A surface that mixes charged side chains, greasy patches and exposed backbone asks a binder to do several kinds of chemistry at once. Wherever the binder displaces water from a polar group, it needs to offer something in exchange. That was the problem facing an 81-residue minibinder against YdaF, a ribosomal N-acetyltransferase from Vibrio. Every structure and binding effect here was computed rather than measured.

Target sequence: MLTLDTPRLQLRQIDHGDFELFRKLHQDPEIIRLCFDAPPRDDIKKRFEERLPLWQPGSEHWLCMTVLSKSHQTKVGVTGFKVTNRVAEVGYLMLTEYQGMGIATESLQCILDWGISQLELSSFNAVVTRGNQASERVLEKCGFHLKAIEKNAYVIGGKTHDDMIYQRKVR

Starting binder: MRVEVEQLSDADFRVRVYDERDGRLLETLRLFVVPYDSAFGPSLYQVDLIEDGEPVQRFRITATGDVAADLARLGEVIVSQ

In the starting model, a binder loop spanning D37 to S43 met the target's R47, R51 and W62 and a largely hydrophobic patch. A binder strand paired with the target's backbone at A153 and V155.

## Glycine 41 to serine

The first mutant changed G to S at position 41, in the binder loop, where the glycine backbone hydrogen-bonded to the target's H26 and R47. The predicted outcome was no real change in binding.

Serine kept the R47 bond and rested against target F36, while the H26 bond and some nearby polar contacts disappeared. Gains and losses may have cancelled. The starting design remained the running best.

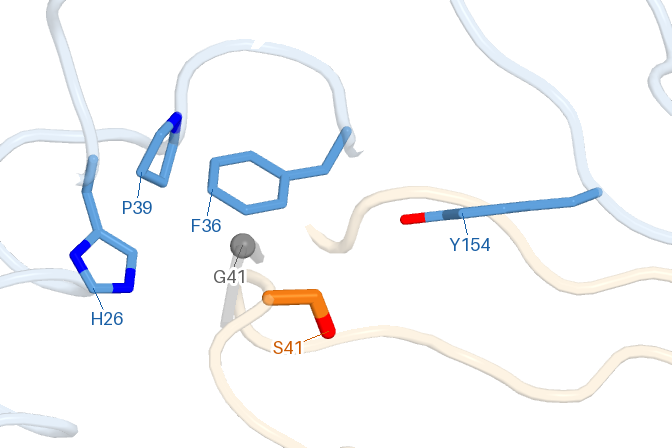
G to S at position 41, with the old residue gray, the new one orange, and target H26, F36, P39 and Y154 blue. Dashes in these pictures mark polar contacts in a single prediction; the description keeps to bonds found in a majority of the models.

## Arginine 60 to tryptophan

Next came R to W at position 60, on the binder's pairing strand. Arginine made backbone bonds to target A153 and V155, leaned on Y154 and formed a salt bridge with D163. The replacement didn't appreciably change predicted binding and was dropped.

Tryptophan lost the salt bridge but preserved the pairing and lay against A153 and Y154, suggesting that backbone and packing mattered more here than charge.

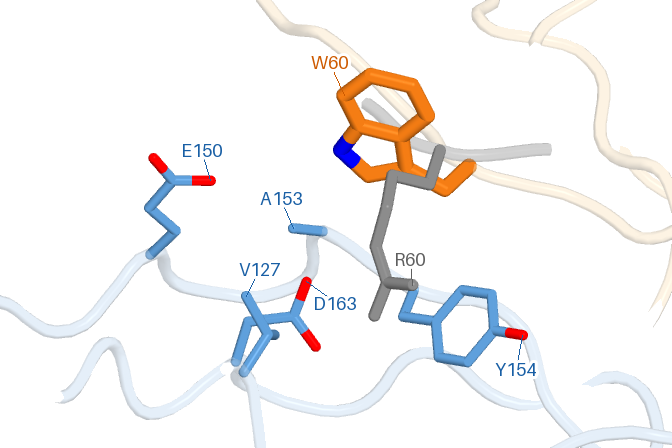
R to W at position 60, with target A153, Y154 and D163.

## Arginine 58 to aspartate

R to D at position 58 reversed a charge on the same strand, where arginine only grazed target A153. In the prediction, this mutant was probably indistinguishable from the running best, which stayed in place.

Aspartate merely brushed target N152 and A153, so the position was probably too peripheral for its charge to count.

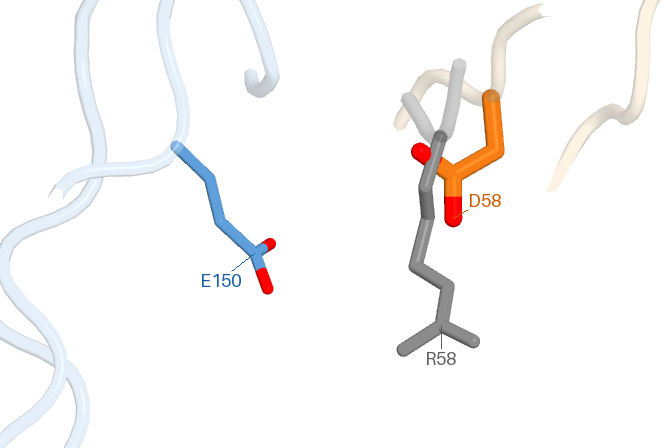
R to D at position 58, with target E150.

## Phenylalanine 59 to tyrosine

F to Y at position 59 added a hydroxyl to a strand residue in faint contact with target N152, A153 and V155. The outcome was a predicted gain in binding, and Y59 joined the running best.

Tyrosine also just reached target T160, and binder Q57 gained a hydrogen bond to the backbone of target K151. The benefit may have come indirectly, from how the strand settled.

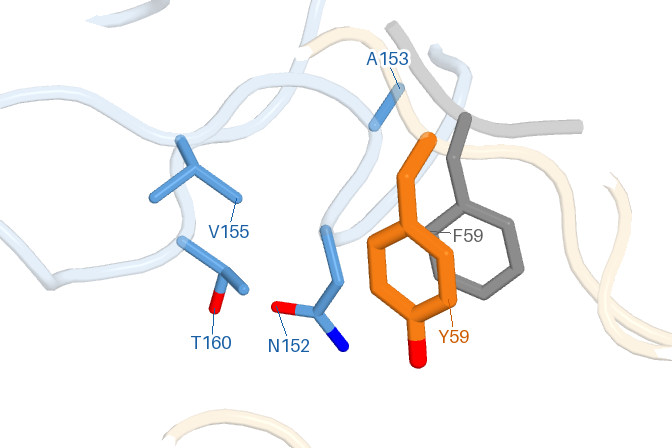
F to Y at position 59, with target N152, A153, V155 and T160.

## Serine 43 to proline

Consider S to P at position 43, where the loop serine hydrogen-bonded to target D43 through both backbone and side chain. The replacement hurt predicted binding and was discarded.

Proline sat against target D43 and R47, but it has neither a backbone NH nor a hydroxyl, and the missing bonds probably explain the loss. Binder F40 also lost touch with target F22 and H26.

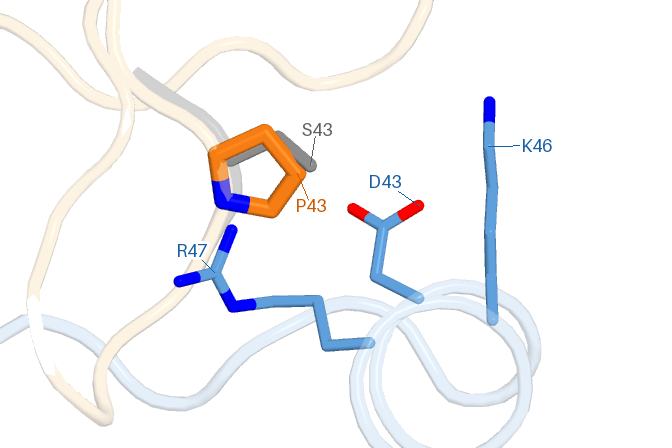
S to P at position 43, with target D43, K46 and R47.

## Proline 42 to aspartate

P to D at position 42 replaced a loop proline nestled against target F36 and P39. The mutant was predicted to be far looser than the running best.

It could not be placed reliably on the target, leaving no contacts to interpret. Plausibly, proline supplied both a snug nonpolar fit and a restraint on the loop's shape.

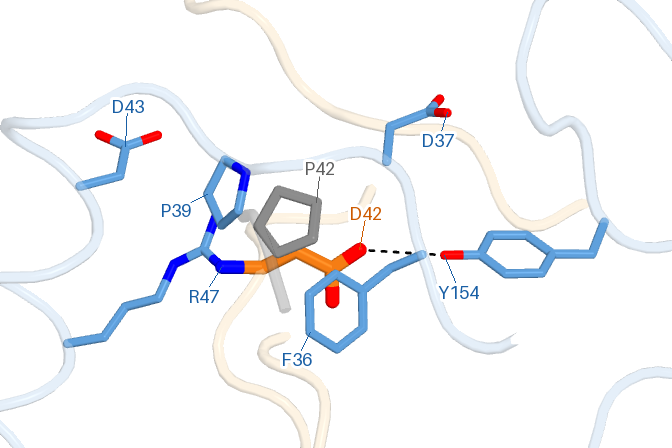
P to D at position 42, with target F36, D37, P39 and D43.

## Phenylalanine 40 to threonine

F to T at position 40 removed a ring that reached from the loop to target F22, H26, F36, V78, G91, Y92 and L93. The computed outcome was essentially unchanged binding, and F40 stayed.

Threonine touched only G91 and L93, while binder Y59 settled against target T160. The contacts don't explain why losing so much packing cost so little.

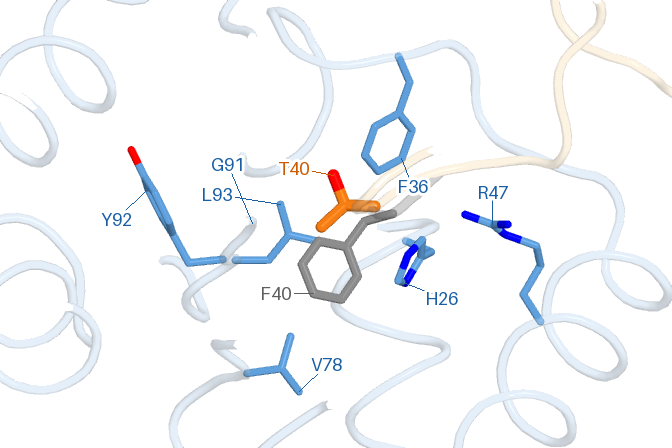
F to T at position 40, with target H26, F36, V78, G91, Y92 and L93.

## Glutamine 57 to threonine

Let's turn to Q to T at position 57, where the strand's glutamine hydrogen-bonded to the backbone of target K151. This weakened modelled binding and was not kept.

Threonine found no lasting contact with the target. Although it can form hydrogen bonds, it was probably too short to span the gap.

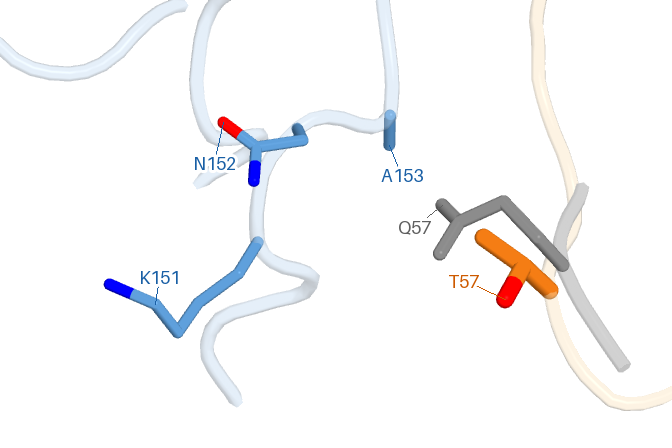
Q to T at position 57, with target K151, N152 and A153.

## Glycine 41 to tyrosine

G to Y at position 41 put a ring where the loop's glycine had made backbone bonds to target H26 and R47. The prediction flagged this mutant as probably looser than the running best, so glycine stayed.

Tyrosine lost those bonds and only skimmed target F36 and R47. Binder A39 found new contacts, but binder D37 lost its salt bridge to R47. Since serine was tolerated, bulk was the likely problem.

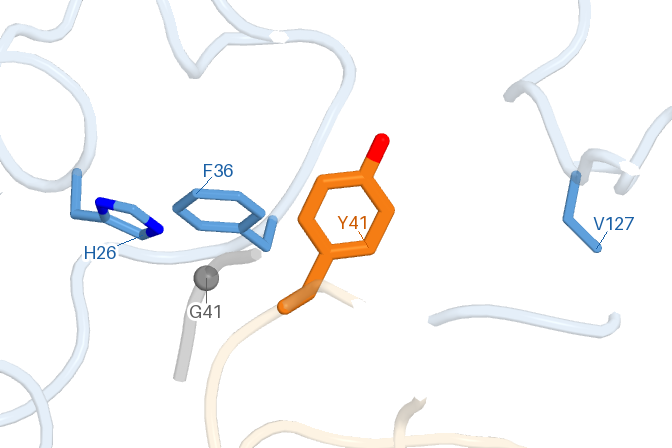
G to Y at position 41, with target H26, F36 and V127.

## Proline 42 to lysine

P to K at position 42 brought a positive charge to the loop site resting on target F36 and P39. The outcome was a large loss of predicted binding.

As with aspartate, no trustworthy bound arrangement emerged. With both charges faring badly, losing proline seemed more important than the sign of the charge.

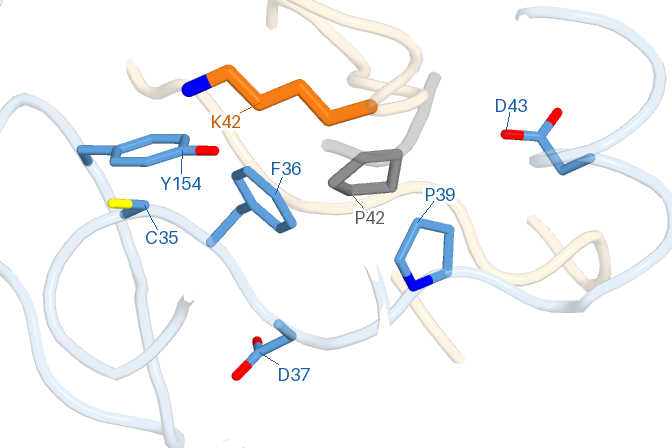
P to K at position 42, with target F36, D37, P39 and D43.

## Glutamine 57 to histidine

Now take Q to H at position 57, another replacement of the glutamine bonded to target K151's backbone. It helped predicted binding, and H57 was carried forward alongside Y59.

Histidine kept that bond, added one to the backbone of target N152 and lay against that residue. Its ring apparently offered the reach that threonine lacked, plus a flat surface for packing.

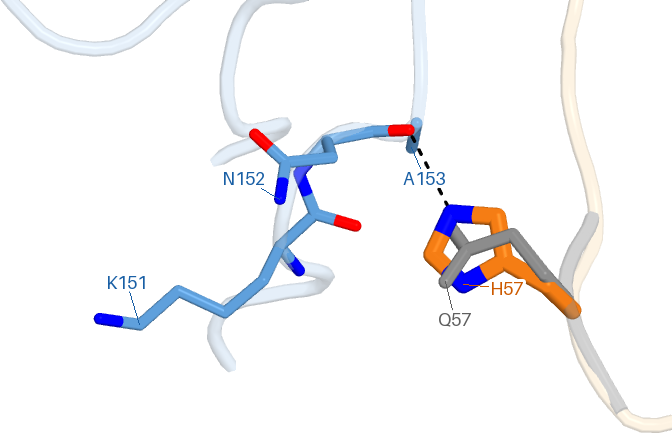
Q to H at position 57, with target K151, N152 and A153.

## Serine 43 to proline, revisited

S to P at position 43 came up again on the updated running best, where serine hydrogen-bonded to target K46 as well as D43. The mutant was again predicted to be looser, and serine stayed.

Proline was left leaning on target R47, while binder S38 lost its backbone bond to that arginine. The repeat supported the idea that this position needed hydrogen bonds.

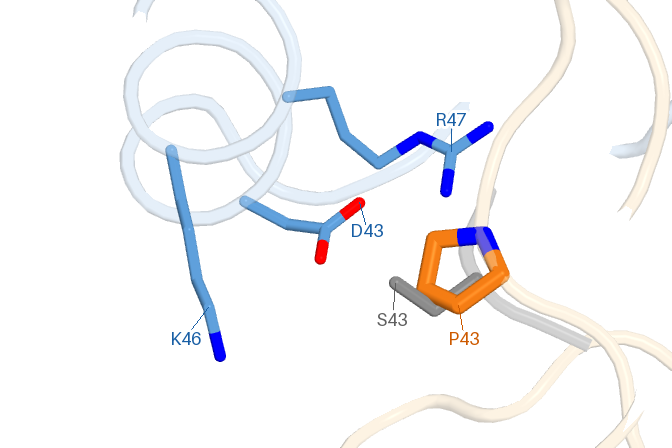
S to P at position 43, with target D43, K46 and R47.

## Serine 38 to proline

S to P at position 38 altered a loop residue whose backbone bonded to target R47, R51 and W62, and whose hydroxyl also bonded to R47. The outcome was a loss of computed binding, so the running best stood.

Proline retained backbone bonds to R47 and W62 and pressed against R47. That packing probably could not repay the lost hydroxyl and R51 bonds.

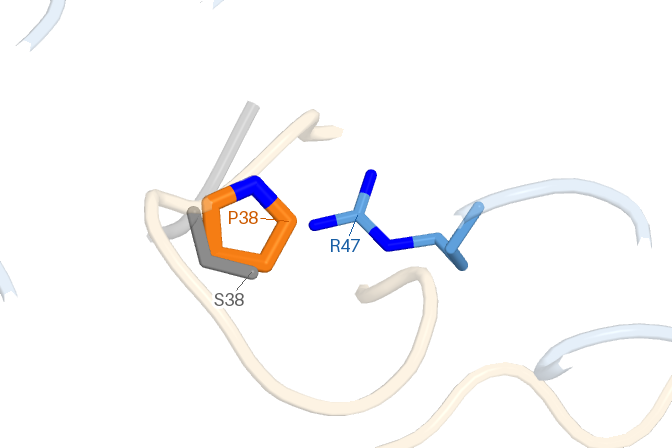
S to P at position 38, with target R47.

## Proline 42 to tryptophan

Then came P to W at position 42, exchanging the small ring beside target F36 and P39 for a large aromatic one. It hurt predicted binding badly and was rejected.

Tryptophan kept those neighbours and reached target H26, I44 and R47, yet binder S38, A39 and S43 each lost backbone bonding to the target. Together with aspartate and lysine, this suggested that proline's compact shape organized the loop.

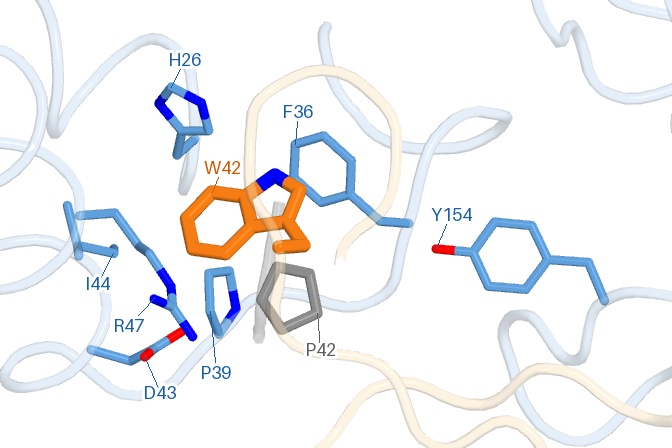
P to W at position 42, with target H26, F36, P39, I44 and R47.

## Threonine 64 to valine

T to V at position 64 swapped a hydroxyl for a methyl in the loop after the pairing strand, where threonine had no persistent target contact. The mutant was predicted to be far tighter than the running best and replaced it.

Valine only brushed target D37, A38 and P40, but contacts shifted elsewhere. Binder D37 and A39 gained backbone bonds to target R47, and A39 also to W62. Meanwhile, binder D37 lost its salt bridge to target K82, S38 its backbone bond to R47, and A39 its bond to R51. A less polar residue may have let the binder reseat, though such light contact doesn't explain so large a gain.

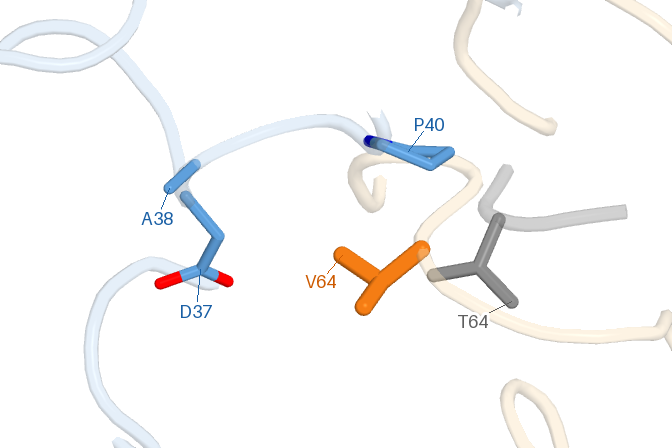
T to V at position 64, with the old binder laid onto the new pose beside target D37, A38 and P40.

## What this target wants

The overall best design combined H57, Y59 and V64 and was predicted to bind far better than the start.

Final binder: MRVEVEQLSDADFRVRVYDERDGRLLETLRLFVVPYDSAFGPSLYQVDLIEDGEPVHRYRITAVGDVAADLARLGEVIVSQ

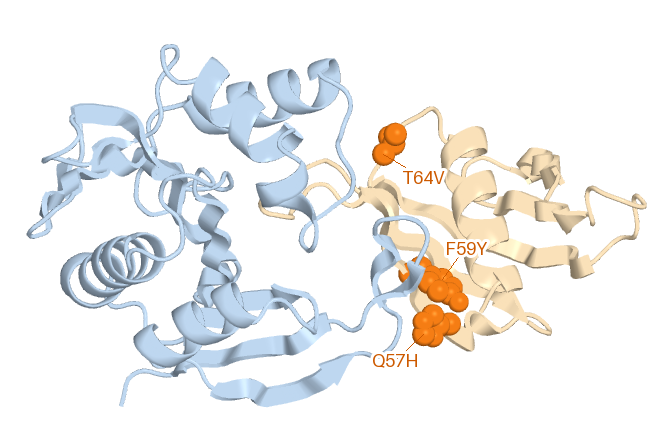
The final complex, with the target pale blue, the binder pale orange and the changed side chains as orange spheres.

The predictions favored a binder loop that presented its backbone to target R47, R51 and W62. Within it, they preferred serine at 38, a small residue at 41, proline at 42 against target F36 and P39, and serine at 43 to bond with target D43 and K46. Binder F40 covered the hydrophobic patch, although threonine did about as well.

Along the binder strand, backbone pairing at 60 persisted with arginine or tryptophan, and either charge was tolerated at 58. The predictions favored histidine at 57, reaching the backbone of target N152, and tyrosine at 59 beside target T160. Just beyond the strand, they strongly preferred nonpolar valine to threonine at 64.

The changes they disfavored were proline at 38 or 43, bulk at 41, a short side chain at 57 and, above all, trading proline 42 for something charged or bulky.